Side-chain replacements in a minibinder for a bacterial hemerythrin-like protein

The target is a hemerythrin-like metal-binding protein from bacteria. Its site consists mostly of helices, together with the loop that begins the chain, and mixes nonpolar and charged side chains.

Target sequence: MGITWREDLAIGVDQIDDQHKELLARFDLLLSSCKEGKGREEVLHLLTFLDDYVISHFSDEEKLQKQSGFPEYESHHAEHVSFIARLAELKERMRSEGGVQIDHVLDTNKLLLDWLLRHISVRDRALGRHLKSQGTA

Starting binder, 94 residues: SVERETLELYSNTAEELEERARYLIREGPENPGDPIYVDDLKYAEKQIHLAIELLEVIIDLFEQYGMKYVPELKRALAILERSRREAIAFLKSR

Co-folded model of the target and the binder:
Amino acid sequence: MGITWREDLAIGVDQIDDQHKELLARFDLLLSSCKEGKGREEVLHLLTFLDDYVISHFSDEEKLQKQSGFPEYESHHAEHVSFIARLAELKERMRSEGGVQIDHVLDTNKLLLDWLLRHISVRDRALGRHLKSQGTA
Amino acid sequence: SVERETLELYSNTAEELEERARYLIREGPENPGDPIYVDDLKYAEKQIHLAIELLEVIIDLFEQYGMKYVPELKRALAILERSRREAIAFLKSR
């Protein structure tokens, strides 16, 4: 069973919530493809597809953070840089190793867990609350 | 090793989510006029549920490949399952 979007993961910012839905779907597809042992080139295409979207998504989030004066911007930026670096490392290992291997599945699972637990929940909920407080002021 | 790193990841996640859920359950009644504790507990319950689903994938994979630490991963799963039940029970009681 794939991992699916649930409305209670929403932070209340439409653009960001839509992007989180798409990212979850892309992560789930990548994880499933790795588990099923899809060919290396097919998995690399999915990883590049995910990577491009993650970069765009983080850029959109950071723009909102800057425009709203979000106080945690620097820590969010550092986490975004670290996450992008981990994706690049996974992509390079898949490219250099023969076929998709179990450690690729484990690393993809770890990336998804980290994103779901630490990025969406803690940081993006804080951003959502920050933006709402400015809307009422 | 990848096996040990994976165990550490999920053991730490289970402990963190357990602690967070217990904190929210304990502090919510002490702050009845502040809905953030209930909202945060609802969110924590969903995070725990997703962590369970991801860990079940890991356990299945480790069993399939004869990898180490399956009993330890199952203990982390039991912690997550218990924490989720406690959160649901509290949310139902409000």

All structures and outcomes here come from computer models, and none has been checked in the laboratory. Each mutant is made from, and compared with, the working design, meaning the best design so far. Replacements are always in the binder and carry forward only where stated.

1. Q: Y43, in the binder's second helix, lies against target D8, L9, S121 and R125. What does Y43A do? A: Predicted binding is about the same. Alanine makes no lasting target contact, and binder E53 loses its salt bridge to target R6. Despite its many neighbours, the tyrosine seems to contribute little overall.

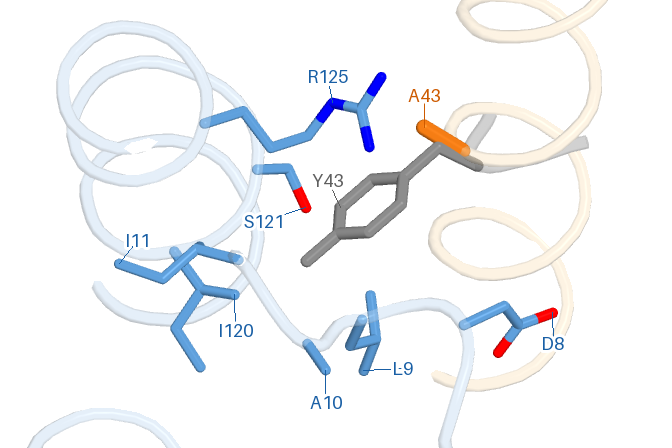
Y43A, with the old side chain in gray, the new one in orange and target residues, including D8, L9, S121 and R125, in blue. The close-ups each come from a single predicted structure, whose polar contacts are dashed; the text follows the consensus of the predictions, so the two can differ.

2. Q: Binder A51, in the second helix, only grazes target L113. How does A51Y fare? A: The mutant is a far poorer predicted binder. The tyrosine meets target L113 and L117, while binder Y10 loses its hydrogen bond to target N109 and binder M67 leaves target I102. There is probably too little room for a ring, so the binder shifts to accommodate it.

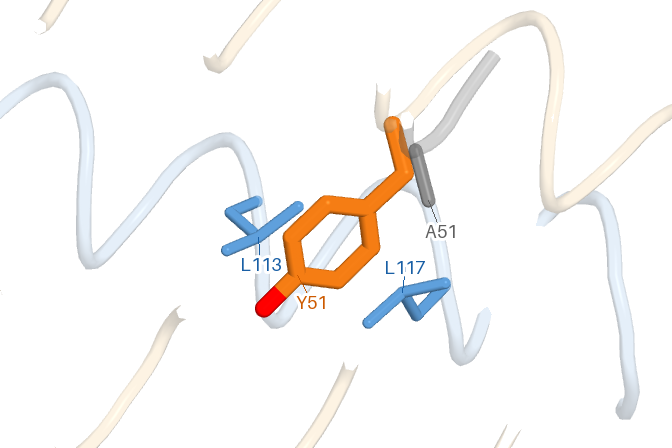
A51Y beside target L113 and L117.

3. Q: L17, in the binder's first helix, brushes target L117. What follows from L17I? A: The prediction hardly moves. Isoleucine has no persistent contact with the target, which suggests that this position is too peripheral for a change in branching to matter.

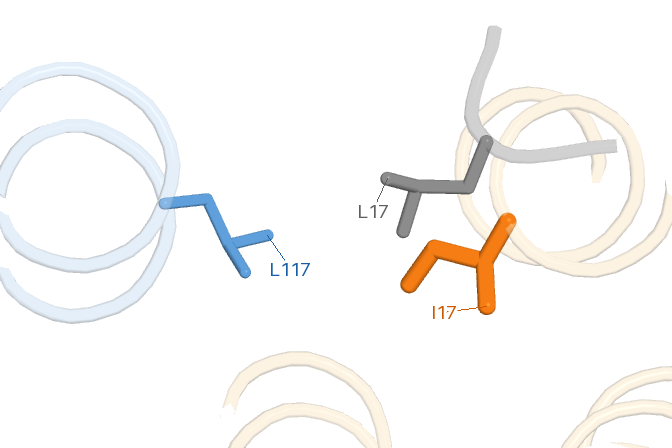
L17I beside target L117.

4. Q: Binder A51 offers just a methyl group at the edge of target L113. What happens when A51G removes it? A: There is no clear predicted gain or loss. Glycine makes no stable contact, and the salt bridge from binder E53 to target R6 disappears. The methyl appears dispensable, and with A51Y in mind, smallness may be what this position needs.

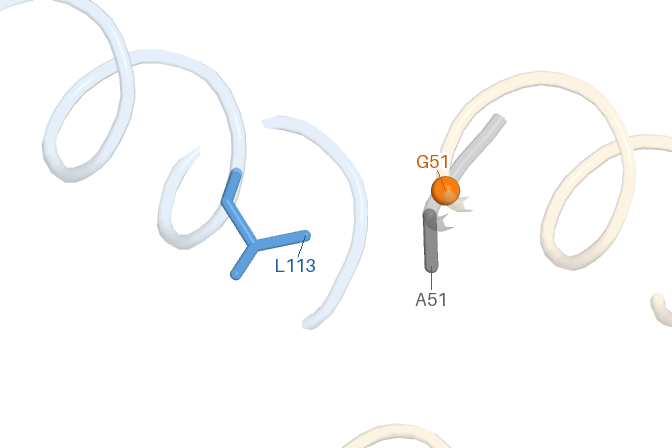
A51G beside target L113.

5. Q: M67, in a binder loop, rests against target I102. What is the effect of M67W? A: The mutant is predicted to bind about as tightly as the working design. Tryptophan reaches target I102 and L106, but binder F62 loses its own contact with L106. The larger side chain may simply trade one nonpolar contact for another.

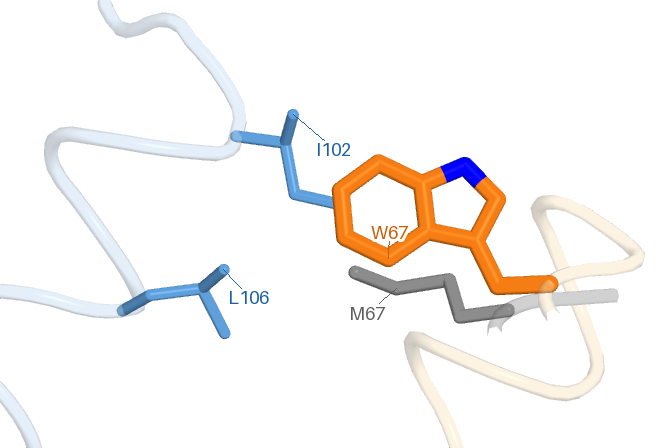
M67W with target I102 and L106.

6. Q: In the second helix, binder Q47 lies against target L117 and S121, hydrogen bonding to S121 and to the backbone of L117. Binder F62 touches target L106. What does Q47L+F62Y do? A: The predicted loss is large. Both new side chains keep the same neighbours, but leucine cannot make glutamine's hydrogen bonds, and binder H49 and E53 lose their polar links to target R6. Losing the Q47 bonds is a plausible cause, although neither replacement is tried alone.

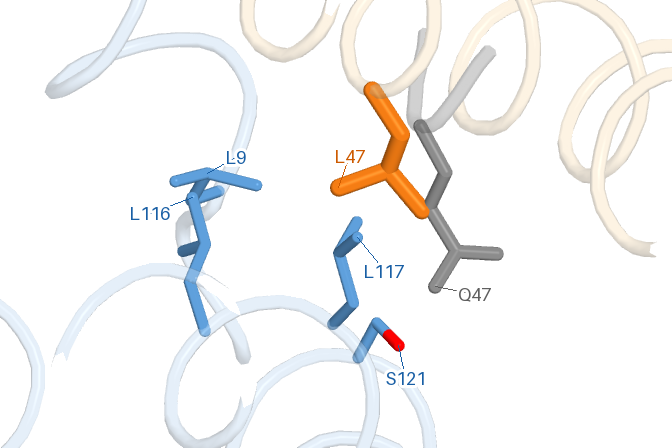
Q47L with target L9, L116, L117 and S121.

7. Q: Binder L54, in the second helix, sits among target I3, L112 and L113 and has a backbone hydrogen bond to target N109. Binder Y43 touches target D8, L9, S121 and R125. How does Y43A+L54A compare? A: It is predicted to bind more weakly. Binder A43 has no lasting contact, and A54 only skims target I3, N109 and L113. Since Y43A alone is neutral, the likely cause is reduced nonpolar packing at position 54, at least in this combination.

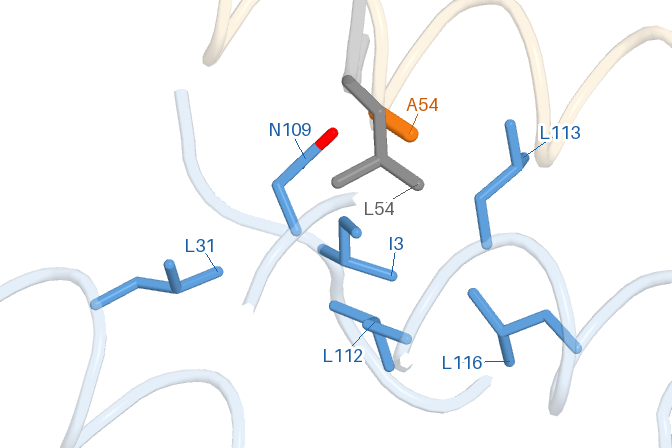
L54A with target I3, L31, N109, L112, L113 and L116.

8. Q: Binder D40, in the second helix, forms a salt bridge with target R125. What comes of reversing its charge with D40R? A: The result is a poorer predicted binder. The new arginine finds no steady partner. An attractive pairing has gone, and the positive charge of target R125 probably repels the replacement.

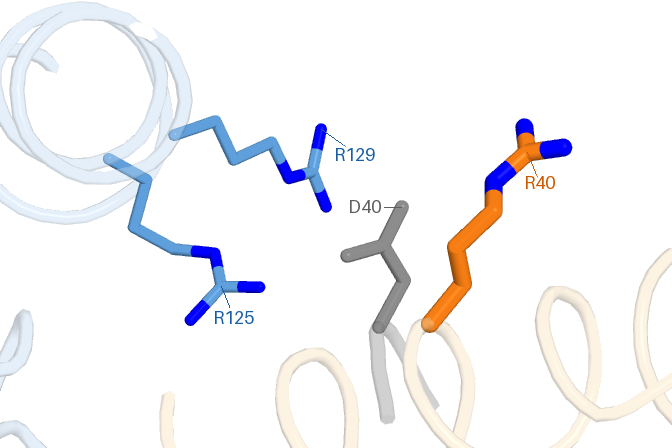
D40R with target R125 and R129.

9. Q: The binder's L9, in the first helix, touches target K110 and L113, while its Y43 meets target D8, L9, S121 and R125. What does L9F+Y43I do? A: This mutant is predicted to bind more tightly and becomes the working design. Binder F9 keeps leucine's contacts and adds target D114, while binder I43 retains only target D8 and R125. The gain comes despite lost polar links from binder Y10, D40 and E53. The broad phenyl ring may cover the target helix better, but this pair alone cannot assign the credit.

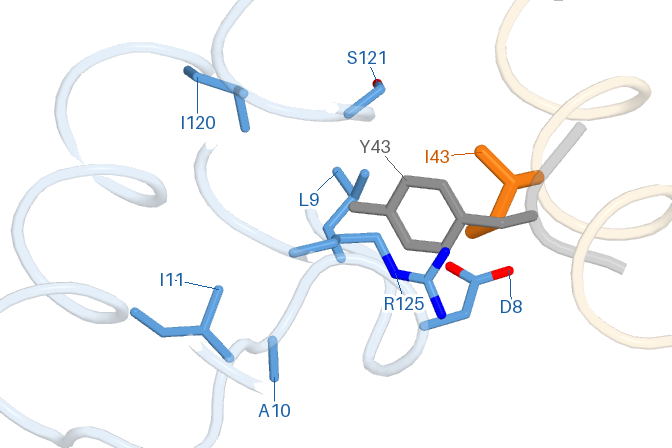
Y43I with target residues including D8, L9, S121 and R125.

10. Q: Binder K46, in the second helix, now lies against target R6 and L9, with its positive charge near that of R6. What is the effect of K46Y? A: It brings a predicted gain and is carried forward. Tyrosine keeps those neighbours and hydrogen bonds to the backbone of target T4. Binder K42 and H49 gain hydrogen bonds to the same target loop, and the binder's D40 salt bridge returns. A neutral ring with a hydroxyl tip probably relieves repulsion while helping to hold the loop.

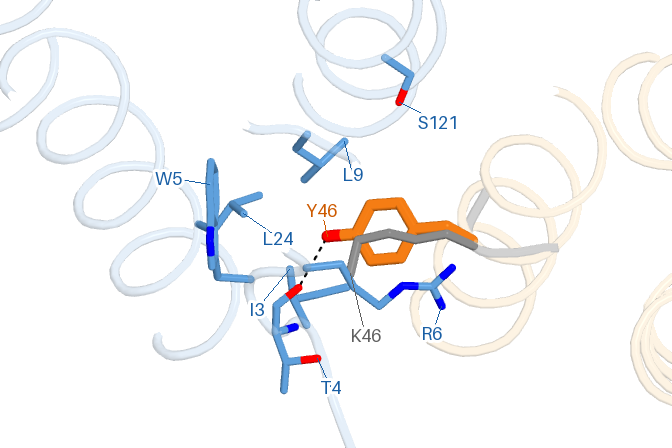
K46Y with target residues including T4, R6 and L9.

11. Q: Binder F9 spans target K110, L113 and D114. What happens when F9L restores the starting residue? A: The mutant is predicted to bind more weakly. Leucine still touches target K110 and L113 but misses D114, although binder Y10 regains its hydrogen bond to target N109. This reversal isolates position 9 and suggests that the ring's extra reach is useful.

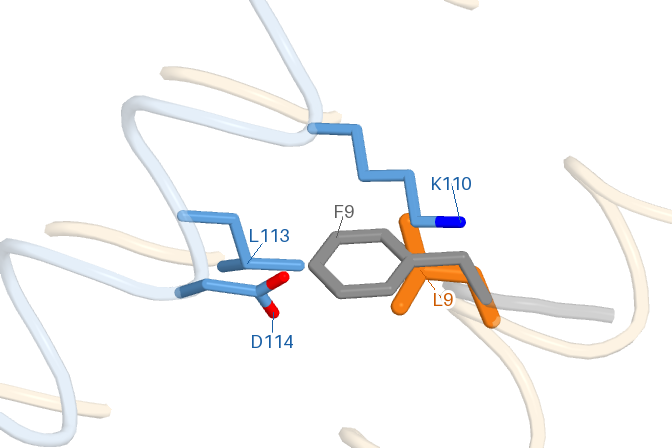
F9L with target K110, L113 and D114.

12. Q: How does F9A fare, with a methyl in place of the side chain that meets target K110, L113 and D114? A: It gives a predicted loss. Alanine touches only target K110, and a new salt bridge from binder E5 to that lysine does not make up the difference. As with leucine, reduced coverage of the target helix is the likely reason.

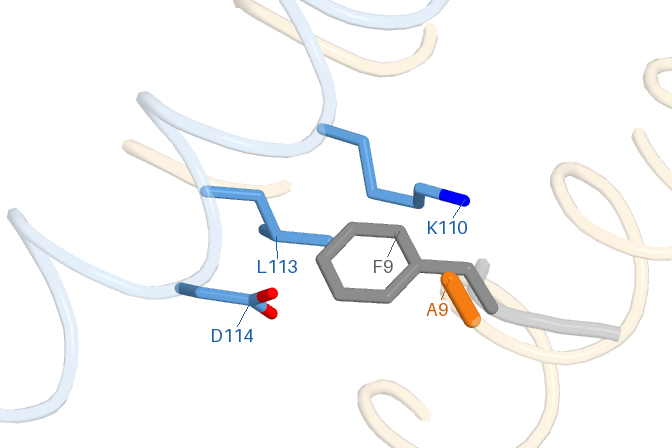
F9A with target K110, L113 and D114.

13. Q: Binder L17 still makes only glancing contact with target L117. What does L17I do in the present working design? A: Predicted binding is essentially unchanged. Isoleucine again has no lasting target contact, supporting the view that this position lies outside the main interface.

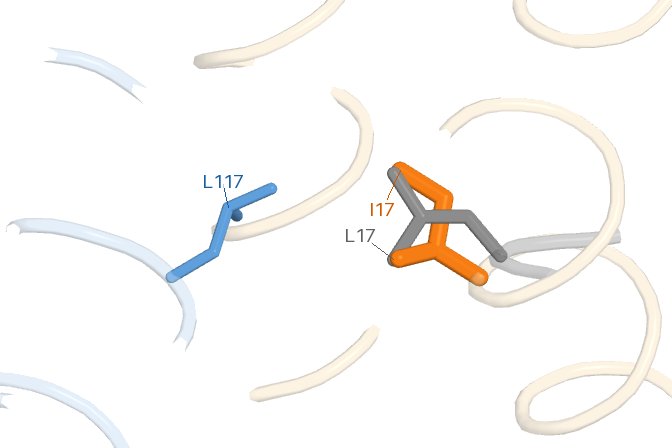
L17I next to target L117.

14. Q: Binder E53, in the second helix, now touches target G2, hydrogen bonds to its backbone and forms a salt bridge with target K35. What follows from E53Q? A: The mutant is a comparable predicted binder. Glutamine keeps the interactions with target G2 but gives up the salt bridge. That charge pair may be worth little, as is common where water competes for both partners.

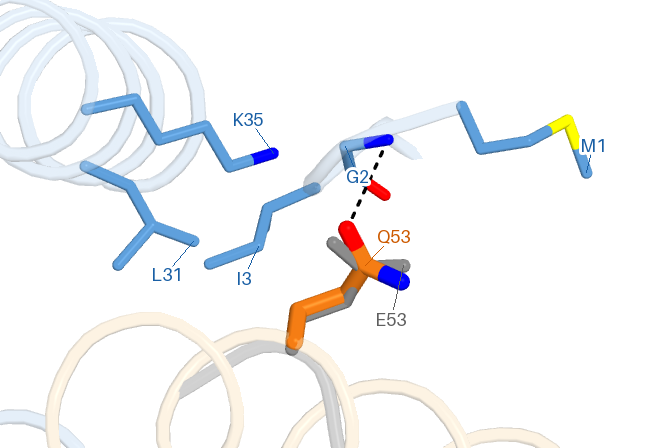
E53Q with target M1, G2, I3, L31 and K35.

15. Q: Binder L54 now contacts target I3, L31, N109 and L113. How does L54Y compare? A: It is a better predicted binder, and Y54 joins the working design. Tyrosine keeps those contacts and extends to target L112 and L116. The larger side chain plausibly fills this mostly nonpolar patch more completely than leucine does.

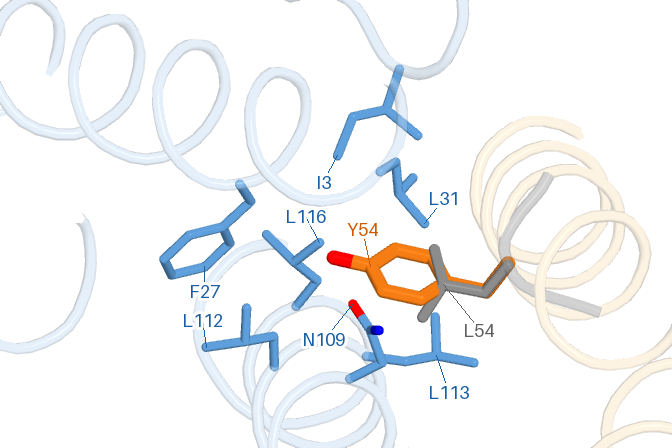
L54Y with target I3, F27, L31, N109, L112, L113 and L116.

16. Q: Binder I43 rests against target D8 and R125. What does I43A do? A: Predicted binding stays level. Alanine touches only target R125. Together with Y43A, this suggests that bulk at position 43 matters little, and that F9 is the likelier source of the gain in mutant 9.

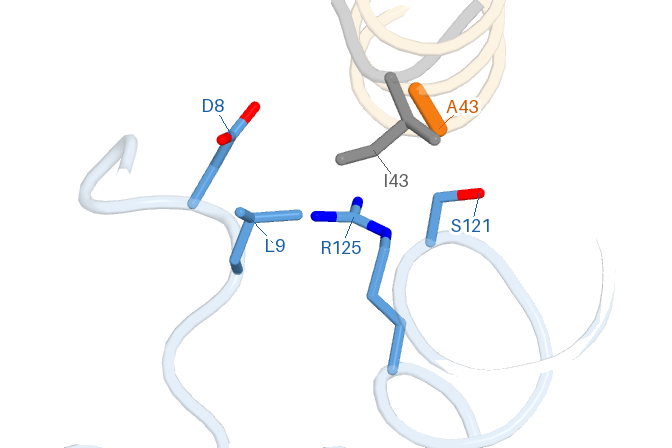
I43A with target D8, L9, S121 and R125.

17. Q: Binder Y54 contacts target I3, L31, N109, L112, L113 and L116, and binder I58, a helical turn away, touches target L106. What comes of Y54A+I58V? A: The mutant is predicted to bind about as well as the working design, which keeps Y54 and I58. Alanine touches target F27, and valine stays on target L106. Binder L50 gains contact with target L117 and binder Y65 hydrogen bonds to target R40, while binder Q47 loses its bond to target S121. Some repositioning may compensate, but the contacts do not explain why losing the ring costs so little, given mutants 7 and 15.

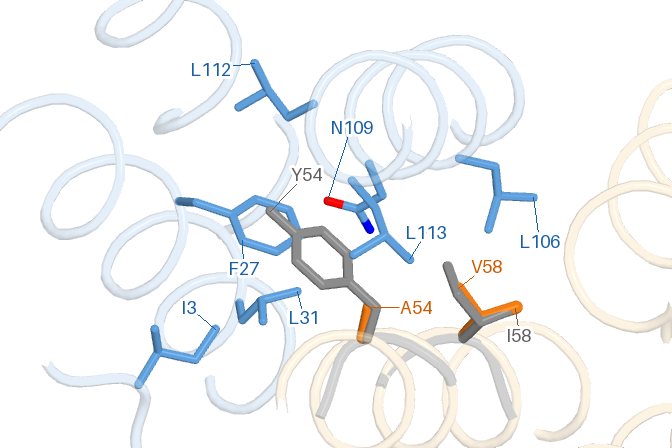
Y54A+I58V with target residues including I3, F27, L31, L106 and L113.

18. Q: Binder V2, in the first helix, touches target D103 and L106, and binder E53 now lies against target G2 and I3. What is the effect of V2Y+E53Q? A: Little changes in predicted binding. Tyrosine keeps valine's partners, while glutamine touches target M1 and G2 and hydrogen bonds to the G2 backbone. The ring seems to find no additional surface, and the charge at position 53 again looks optional.

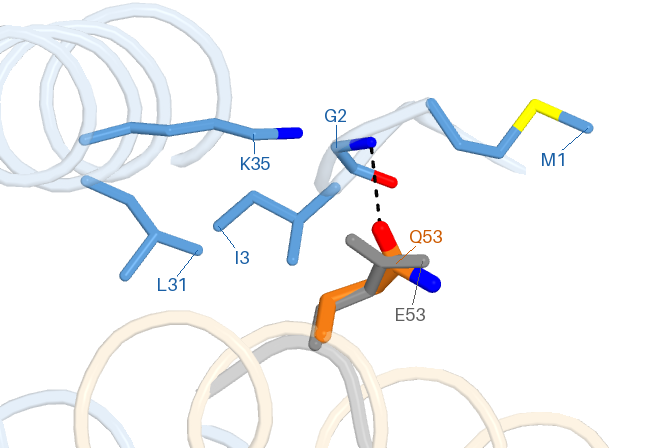
E53Q beside target M1, G2, I3, L31 and K35.

19. Q: Binder Y65, late in the second helix, leans on target I102. How does Y65I fare? A: It is neither a better nor a poorer predicted binder. Isoleucine scarcely reaches target I102, and binder Y54 and L61 shed some contacts. Binder L61 and M67 also cover target I102, which may make the tyrosine redundant.

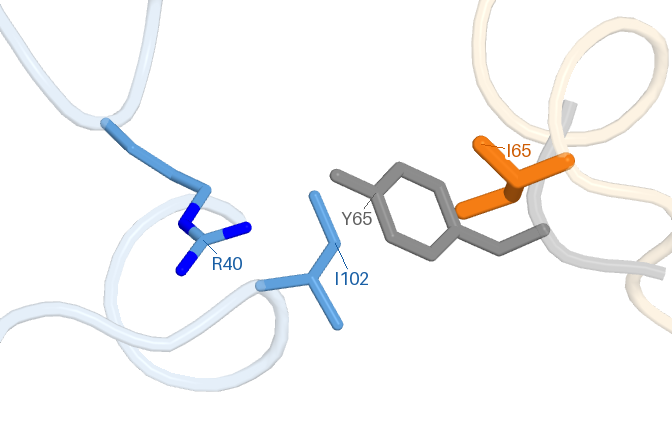
Y65I with target R40 and I102.

The best design overall is mutant 15, which carries L9F+Y43I+K46Y+L54Y and is a far better predicted binder than the start.

Final sequence: SVERETLEFYSNTAEELEERARYLIREGPENPGDPIYVDDLKIAEYQIHLAIEYLEVIIDLFEQYGMKYVPELKRALAILERSRREAIAFLKSR

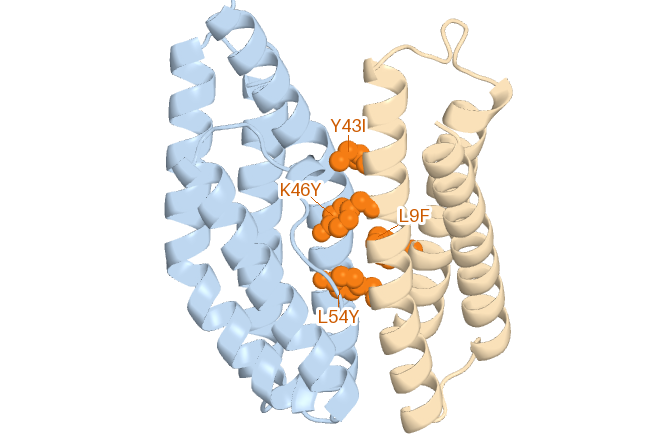
The whole final complex, with the target in pale blue, the binder in pale orange and the side chains that differ from the start as orange spheres.

Against this target, the predictions favor aromatic side chains where there is surface for them to cover. At binder position 9, phenylalanine across target K110, L113 and D114 outperforms both leucine and alanine. At position 46, tyrosine is preferred to lysine beside target R6, where it can also hydrogen bond to the loop backbone. At position 54, tyrosine is preferred to leucine in the patch around target I3, L31, L112, L113 and L116, although the neutral Y54A+I58V result shows that the ring is not indispensable.

The predictions also favor keeping binder position 51 small and position 40 acidic opposite target R125. Glutamine at 47, with its hydrogen bonds to target L117 and S121, is worth retaining, though the evidence comes from a paired replacement. Binder positions 2, 17, 43, 53, 65 and 67 tolerate the replacements tried, with no clear predicted benefit of their own. The changes to avoid, according to the models, are a bulky ring at 51, a smaller side chain at 9, the Q47L+F62Y pair, and positive charge at 40 or 46 facing the target's arginines.